Biochemist: The target is a PepSY domain-containing protein from Weeksellaceae: MITKEQALENVKKYLEERKRNYIRIAKVDEIKLKENTKVPYPFSKYYEKEKNMYNVYYDVERGYDEIPYFVYIDAETGEVLFTMTEHGYAEDWED

The starting antibody Fv, numbered sequentially along each chain, is: VH: QVQLVQSGAEVRKPGASVKVSCKASGDFFDNWTWSWVRQAPGQGLEWMGGIYPVKDEINYAQAFQGRVTITANESTSTAYMELSSLRSEDTAIYYCARDNIFEKSFDYWGAGTLVTVSS VL: DIQMTQSPSTLSASIGDRVTITCRASEGIRNNLAWYQQKPGKAPKLLIYKAKPLDSGAPSRFSGSGSGTDFTLTISSLQPDDFATYYCQQRDKDGVTFGGGTKLEIK

The predicted pose of the binder on its target:
């Protein structure tokens, strides 16, 4: 498995590449492993396959509210799998 | 779509403790806040506190600070509330609820757990 | 702590009436107010969040209004199913506080 430090770095690169701004991102000690969980994103090539994933949250500002988004990254490969939000998956908003 | 299944009714004597569980259906339990709200017979709703597992954040209502302990087991998608030093006025139905931080509201509720404290 | 004052505590009305329930916060809470319906022996049910938007499970005869400190829940035409107790709830920086409730009785 990749380290939590590597997971955080990979997520930061992913967010930068997509020009996703944030006011806060999870610290290494806030990154949690989610084991043997089906990938819920219907447009992922891994849809419904079980994976070990790290959960790396980042907060965005929306009006007066701070809203968390949750980046799930493959704990074995370091590939970002999807970003869960209250409005579905952030990957669906990108061209 | 989300179901919250609570543990069964409890009877306790004054001075004892009680621990109530709340199992959430579905995945990604740790991304939500899980709150506890109680209601004494014939009374209104009283928020006790909540837990946000992804950030390891726990908040207690001031009235319950020092008597209530809220925990979660992410691997079983289960939240717990433990109330100590029970008194007769703690007789109530204890609800768990999912706190939707975007809507500032509780969108899913458990059916409640009756806790009876009698001498 | 933000106190929520709800009125009336009890309201009697007839089927078809327009019903108004009010809730006042002790300090400004912007639009961070929810309304719940609770029937005897049941958990509360969310009706309205963020003061105005209707929850998907709530009938369209319910509406919310207000901002800041003064909020209103309106039932446009009272139905038999609306016999219940209604609670407002704030959630802002100081945690969560509920109003005392309004018991709606059908005449």
């Amino acid at each position: 498995m990749i380290t939590k430090e590597q997971a955080l770095e990979n997520v930061k690169k992913y967010l930068e590449e997509r020009k996703r701004n944030y006011i806060r991102i999870a610290k290494v000690d806030e990154i949690k492993l989610k084991e043997n969980t089906k990938v819920p994103y219907p447009f992922s090539k891994y849809y419904e396959k079980e994976k070990n994933m790290y959960n790396v949250y980042y907060d965005v500002e929306r009006g007066y509210d701070e809203i968390p988004y949750f980046v799930y990254i493959d704990a074995e490969t370091g590939e970002v799998l999807f970003t869960m939000t209250e409005h579905g998956y952030a990957e669906d908003w990108e061209d | 779509q989300v179901q919250l299944v609570q543990s069964g009714a409890e009877v306790r004597k004054p001075g004892a403790s009680v621990k109530v569980s709340c199992k959430a259906s579905g995945d990604f339990f740790d991304n939500w806040t899980w709150s506890w709200v109680r209601q004494a017979p014939g009374q209104g709703l009283e928020w006790m506190g909540g837990i946000y597992p992804v950030k390891d954040e726990i908040n207690y209502a001031q009235a319950f600070q020092g008597r209530v302990t809220i925990t979660a087991n992410e691997s079983t998608s289960t939240a717990y509330m433990e109330l100590s030093s029970l008194r007769s006025e703690d007789t109530a139905i204890y609800y768990c609820a999912r706190d939707n931080i975007f809507e500032k509201s509780f969108d899913y509720w458990g059916a409640g757990t009756l806790v009876t404290v009698s001498s | 702590d933000i106190q929520m004052t709800q009125s009336p505590s009890t309201l009697s009305a007839s089927i078809g009436d327009r019903v108004t329930i009010t809730c006042r916060a002790s300090e400004g809470i912007r639009n961070n107010l929810a309304w719940y319906q609770q029937k005897p022996g049941k958990a509360p049910k969310l009706l309205i969040y963020k003061a105005k938007p209707l929850d998907s499970g709530a009938p369209s005869r319910f509406s919310g209004s207000g901002s800041g400190t003064d909020f209103t829940l309106t039932i446009s035409s009272l139905q038999p199913d609306d016999f219940a107790t209604y609670y407002c709830q704030q959630r802002d920086k100081d945690g969560v506080t509920f109003g005392g409730g309004t018991k709606l009785e059908i005449k």

Structural biologist: Every structure and binding effect here is a computed prediction, not a measurement.

Biochemist: The first step is H:F28E/H:D30L/H:P53M, with unprefixed residues belonging to the target. H:F28 nestles among K34, T37, P40, Y72, F82 and M84, H:D30 bonds to K34 and N55, and H:P53's backbone to K32.

Structural biologist: This is computed to be strongly unfavorable. H:E28 bonds to K34 and Y72, while H:L30 and H:M53 merely touch K32. Losing the ring's broad nonpolar contact probably contributes.

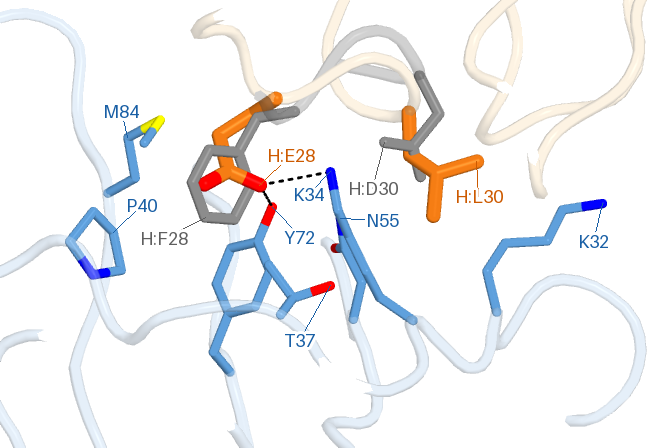
H:F28E/H:D30L near K34, Y72 and M84, with old side chains gray, new ones orange and target residues blue. These views use one predicted model apiece and draw its polar contacts as dashes; the text follows the consensus of the predictions, so the two can differ.

Biochemist: What about H:D30T/H:N31F? In CDR-H1, H:N31 hydrogen-bonds to N55 and Y72 and rests against F70.

Structural biologist: It is a much poorer predicted binder, with no reliable placement on the target. Removing neighboring polar anchors may be responsible.

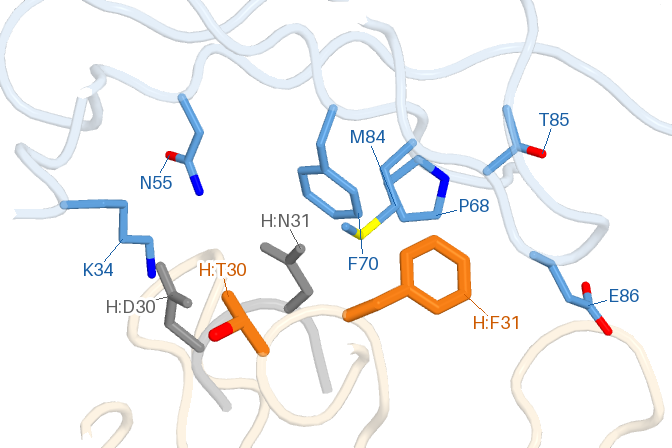
H:D30T/H:N31F near K34, N55 and F70.

Biochemist: And H:D30G/H:K55A/H:K104P? H:D30 pairs with K34, H:K55 with D59 while lying along Y57, and H:K104 with D65.

Structural biologist: Again the change is computed to be highly unfavorable. The docking is uncertain, so blaming the deleted salt bridges is only an inference.

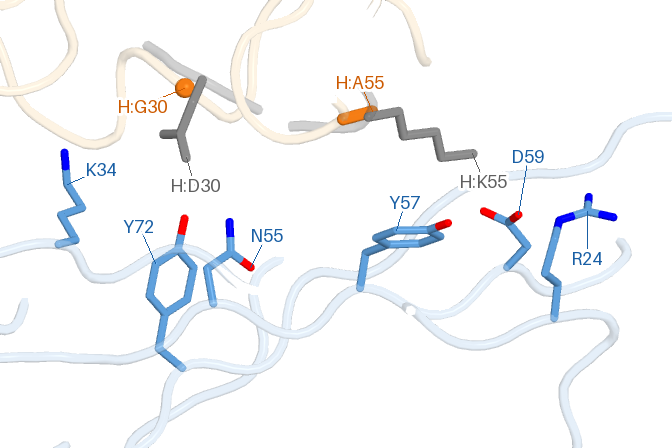
H:D30G/H:K55A near K34, Y57 and D59.

Biochemist: H:F28V/H:N31M/L:R30I changes the ring, the amide bonding N55 and Y72, and an arginine against Y64.

Structural biologist: That gives a far poorer predicted binder. H:V28 reaches only M84, H:M31 touches F70 and M84 without hydrogen bonds, and L:I30 leaves Y64. Valine seems too small to replace the ring.

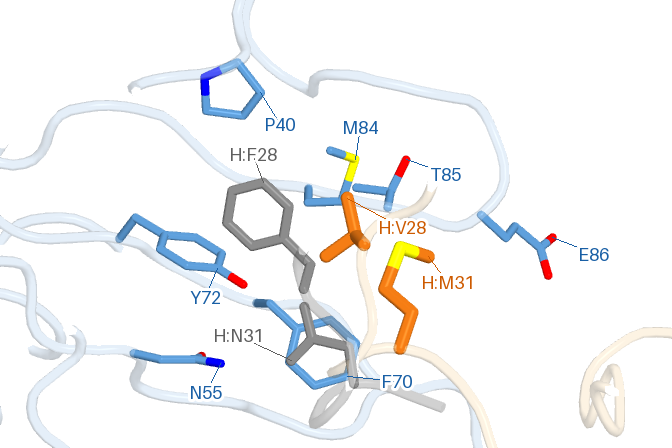
H:F28V/H:N31M near F70, Y72 and M84.

Biochemist: Next is H:D56N/H:F102W. H:D56 pairs with K32, and H:F102, in CDR-H3, contacts I67 and E86.

Structural biologist: The pair is computed to be favorable and becomes the best design so far. H:N56 releases K32, but H:W102 adds F70, T85 and a hydrogen bond to P68's backbone. The larger ring and its NH donor plausibly explain the gain.

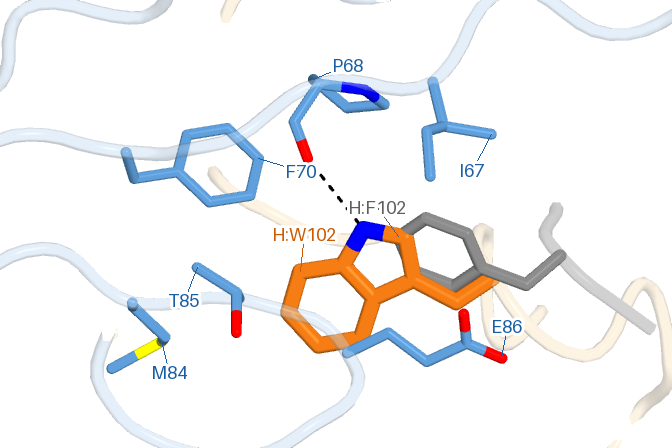
H:F102W near I67, P68, F70 and T85.

Biochemist: On that background, H:D30L/H:N31S/H:Y52D? The first two bond to K34, N55 and Y72 between them; H:Y52 grazes P68 and F70.

Structural biologist: Predicted binding is much poorer. H:S31 keeps the Y72 bond but loses N55, H:L30 touches K32 and N55, and H:D52 has no lasting partner. The thinner polar network may matter.

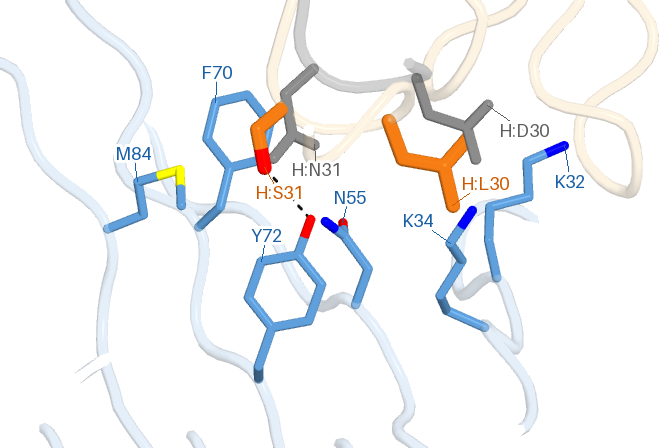
H:D30L/H:N31S near K34, N55 and Y72.

Biochemist: How about H:V54I/L:N32R/L:D94L? H:V54 skims E30, K32, N55, Y57 and F70, L:N32 skims D65, and L:D94 has no stable contact.

Structural biologist: This is a better predicted binder, and all three carry forward. H:I54 settles against K32, N55 and Y57, L:R32 bonds to D65 and Y64's backbone, and L:L94 stays free. Longer side chains probably close gaps, though the credit can't be divided.

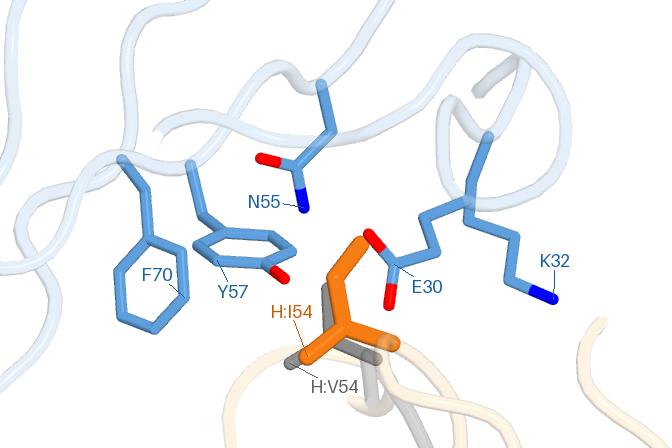
H:V54I near K32, N55 and Y57.

Biochemist: Then H:N31V/H:I54K/L:R30I, altering that new isoleucine, the amide at N55 and Y72, and the Y64 contact?

Structural biologist: The set is computed to be very unfavorable. H:K54 bonds to the backbone of E30 and N55, and L:I30 retains Y64. However, H:V31 keeps only F70 and H:D30 loses K34, which likely outweighs the new bonds.

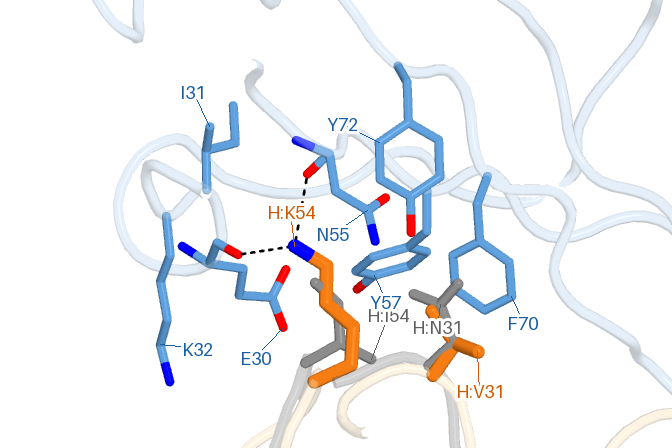
H:N31V/H:I54K near E30, N55, Y57 and F70.

Biochemist: Consider H:K55R/H:I101P/L:N31S. H:K55 engages Y57 and D59, H:I101 covers P68 and F70, and L:N31 brushes D65.

Structural biologist: It is computed to be about neutral and isn't kept. H:R55 preserves lysine's partners, though near the positive R24; H:P101 retains P68, and L:S31 loses touch. Either basic residue apparently suits D59.

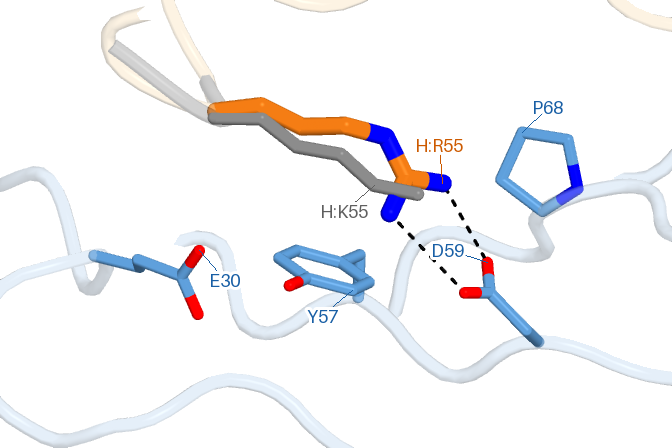
H:K55R near Y57 and D59.

Biochemist: What of H:W102F/H:E103K/L:N31D? The tryptophan spans I67, P68, F70 and M84 through E86, H:E103 is unengaged, and L:N31 brushes D65.

Structural biologist: The result is a poorer predicted binder. H:F102 gives up F70, M84 and the P68 bond, while neither new charge finds a partner. That supports tryptophan's value without isolating it.

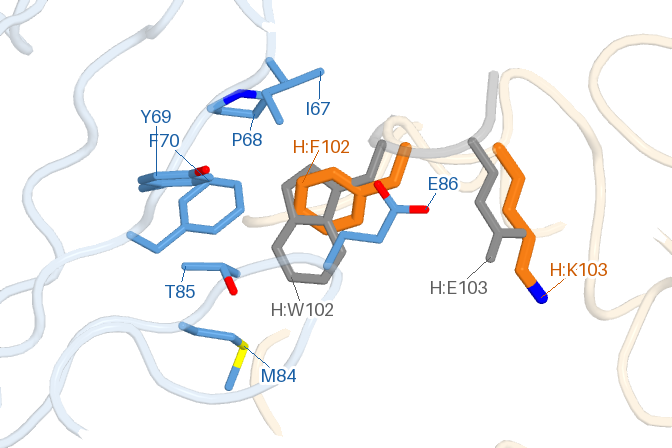
H:W102F/H:E103K near P68, F70 and M84.

Biochemist: And H:D30E/H:K55R/H:S105A? The first two pair with K34 and D59, respectively; H:S105 has no steady partner.

Structural biologist: Predicted binding hardly moves, so the best design so far stands. H:E30 keeps K34 and reaches N55 and Y72, H:R55 keeps D59, and H:A105 stays free. Conserving charge seems tolerated, but extra bonds needn't help.

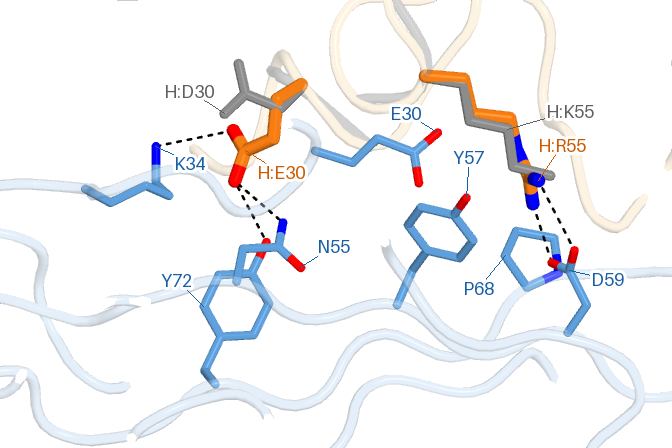
H:D30E/H:K55R near K34, N55, D59 and Y72.

Biochemist: In the light chain, L:R30Y/L:N31Y/L:K50N? L:R30 leans on Y64, and the others lightly touch D65.

Structural biologist: This too is computed to be roughly neutral, and is dropped. L:Y30 holds Y64, L:Y31 bonds to D65 and the backbone of R62 and Y64, and L:N50 grazes R62. Losing H:I54's contact with Y57 may offset these additions.

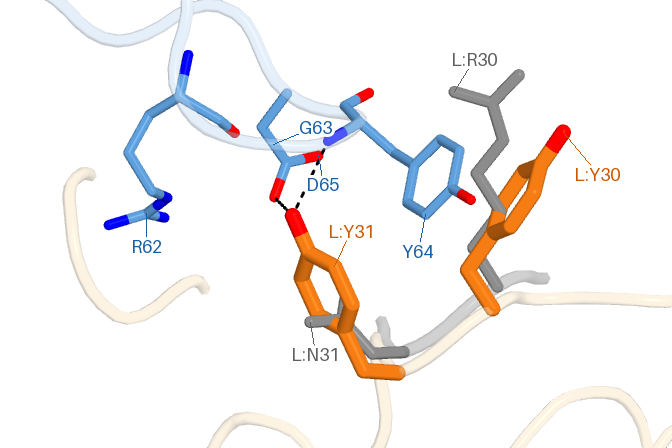
L:R30Y/L:N31Y near R62, Y64 and D65.

Biochemist: Now H:D30E/H:D99G/H:I101V. H:D30 pairs with K34, H:D99 has no regular contact, and H:I101 covers P68 and F70.

Structural biologist: The combination is computed to be favorable, making a new best design so far. H:E30 again adds N55 and Y72, H:V101 keeps both partners, and L:R91 gains a salt bridge to D65. H:D30E appeared in a neutral step, so the CDR-H3 mutations may contribute, perhaps by letting the loop resettle, although H:G99 makes no contact.

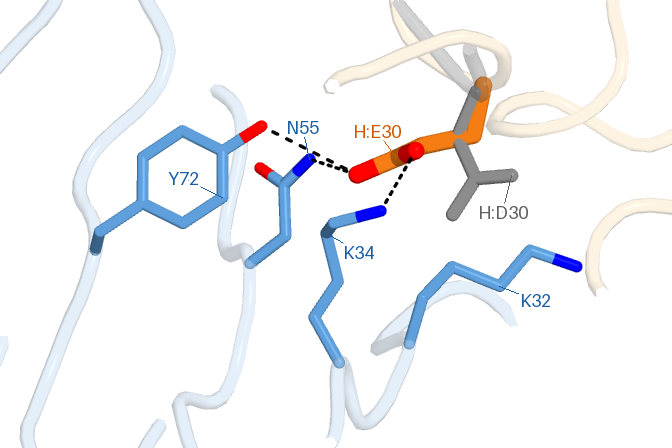
H:D30E near K34, N55 and Y72.

Biochemist: From there, H:Y52K/H:W102N? The tyrosine skims P68 and F70; the tryptophan stretches from I67 to E86.

Structural biologist: It is a poorer predicted binder. H:K52 just brushes P68, and H:N102 bonds to the target's E86 and H87 but abandons P68, F70 and M84. Polar bonds seem an inadequate substitute for aromatic coverage.

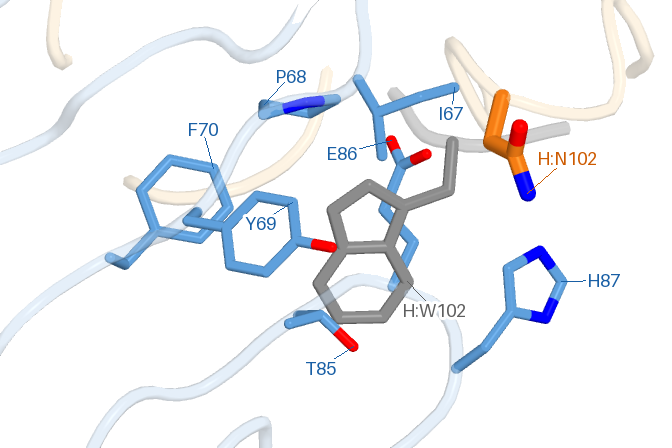
H:W102N near F70, E86 and H87.

Biochemist: What about H:D27I/H:N31F/L:N31K? H:D27 touches T37, H:N31 bonds to N55 and Y72, and L:N31 now contacts Y64.

Structural biologist: These are computed to be strongly unfavorable. H:I27 reaches K34 and P40, and L:K31 holds Y64, but H:F31 keeps only F70 and H:F28 loses T37 and M84. The bulkier residues may disturb CDR-H1's fit.

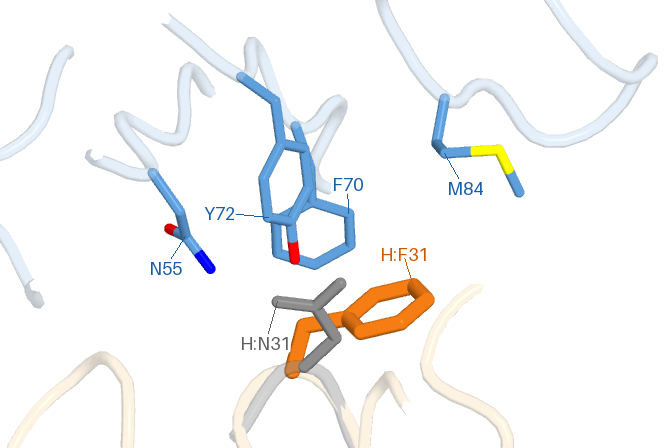
H:N31F near N55, F70 and Y72.

Biochemist: And H:Y52T/H:V101I/H:K104R? The first two lie by P68 and F70; H:K104 touches D65 and bonds to E66's backbone.

Structural biologist: A far poorer predicted binder results. H:T52 disengages, and both H:I101 and H:I54 lose F70. H:R104 pairs with D65, but its E66 bond and L:R91's salt bridge vanish. Isoleucine served earlier, so I suspect the other mutations.

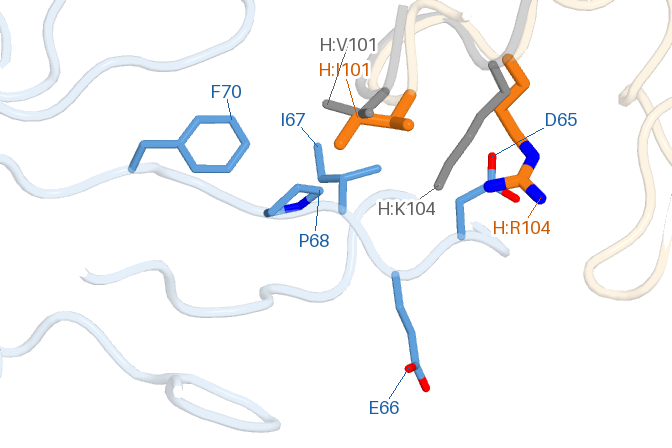
H:V101I/H:K104R near D65, E66, P68 and F70.

Biochemist: H:N31F/H:K55V replaces the partner of N55 and Y72 and the partner of Y57 and D59.

Structural biologist: That is computed to be severely unfavorable, and no dependable binding mode emerges. Neither replacement can make the original polar bonds, a plausible cause.

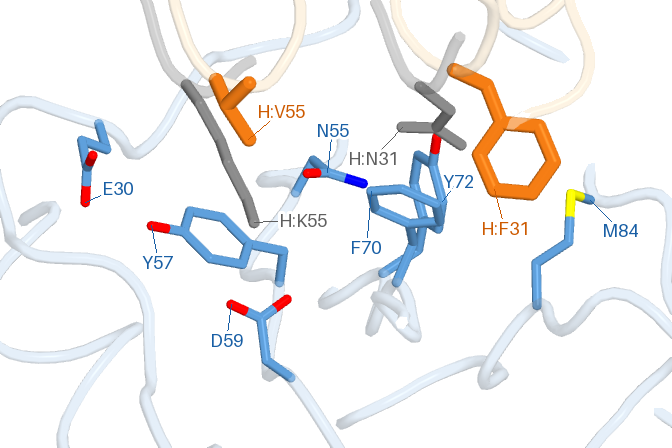
H:N31F/H:K55V near N55, D59 and Y72.

Biochemist: How about H:E30G/H:V101P/L:R30Y? H:E30 bonds to K34, N55 and Y72, H:V101 covers P68 and F70, and L:R30 touches Y64.

Structural biologist: Predicted binding is essentially unchanged, and the mutations aren't retained. H:P101 and L:Y30 preserve their contacts, while H:G30 has none. The acid thus looks dispensable here, so its loss may not explain earlier setbacks.

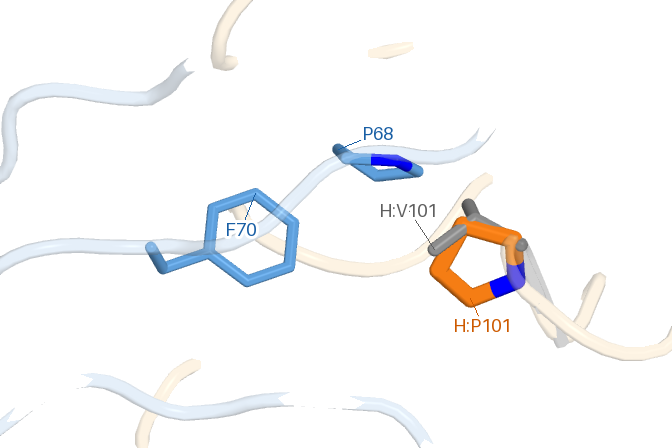
H:V101P near P68 and F70.

Biochemist: Which design is best overall?

Structural biologist: The one carrying H:D30E/H:V54I/H:D56N/H:D99G/H:I101V/H:F102W/L:N32R/L:D94L, a far better predicted binder than the start, with a confidently modeled interface: VH: QVQLVQSGAEVRKPGASVKVSCKASGDFFENWTWSWVRQAPGQGLEWMGGIYPIKNEINYAQAFQGRVTITANESTSTAYMELSSLRSEDTAIYYCARGNVWEKSFDYWGAGTLVTVSS VL: DIQMTQSPSTLSASIGDRVTITCRASEGIRNRLAWYQQKPGKAPKLLIYKAKPLDSGAPSRFSGSGSGTDFTLTISSLQPDDFATYYCQQRDKLGVTFGGGTKLEIK

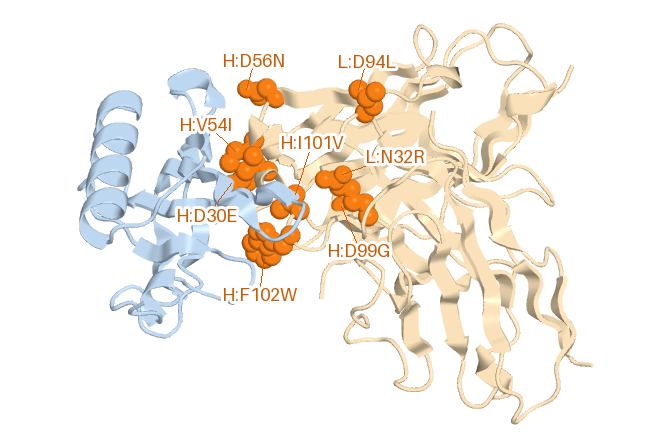
The final complex, with the target pale blue, the binder pale orange and mutated side chains as orange spheres.

Biochemist: So what does this target want?

Structural biologist: The predictions favor aromatic coverage of its nonpolar surface: phenylalanine at H:28 against P40, Y72, F82 and M84, and tryptophan at H:102 across I67, F70 and M84, bonding to P68's backbone. Between them, they favor asparagine at H:31 for N55 and Y72, isoleucine at H:54, and a compact nonpolar residue at H:101.

They also favor matched charges: lysine or arginine at H:55 for D59, and L:R32, L:R91 and H:K104 around D65. An acid at H:30 suits K34 but appears optional, and L:30 accepts arginine or tyrosine.

Avoid shrinking the rings at H:28 and H:102, neutralizing H:55, or replacing H:N31 or H:Y52. Every such step gives a poorer predicted binder, though always alongside other mutations.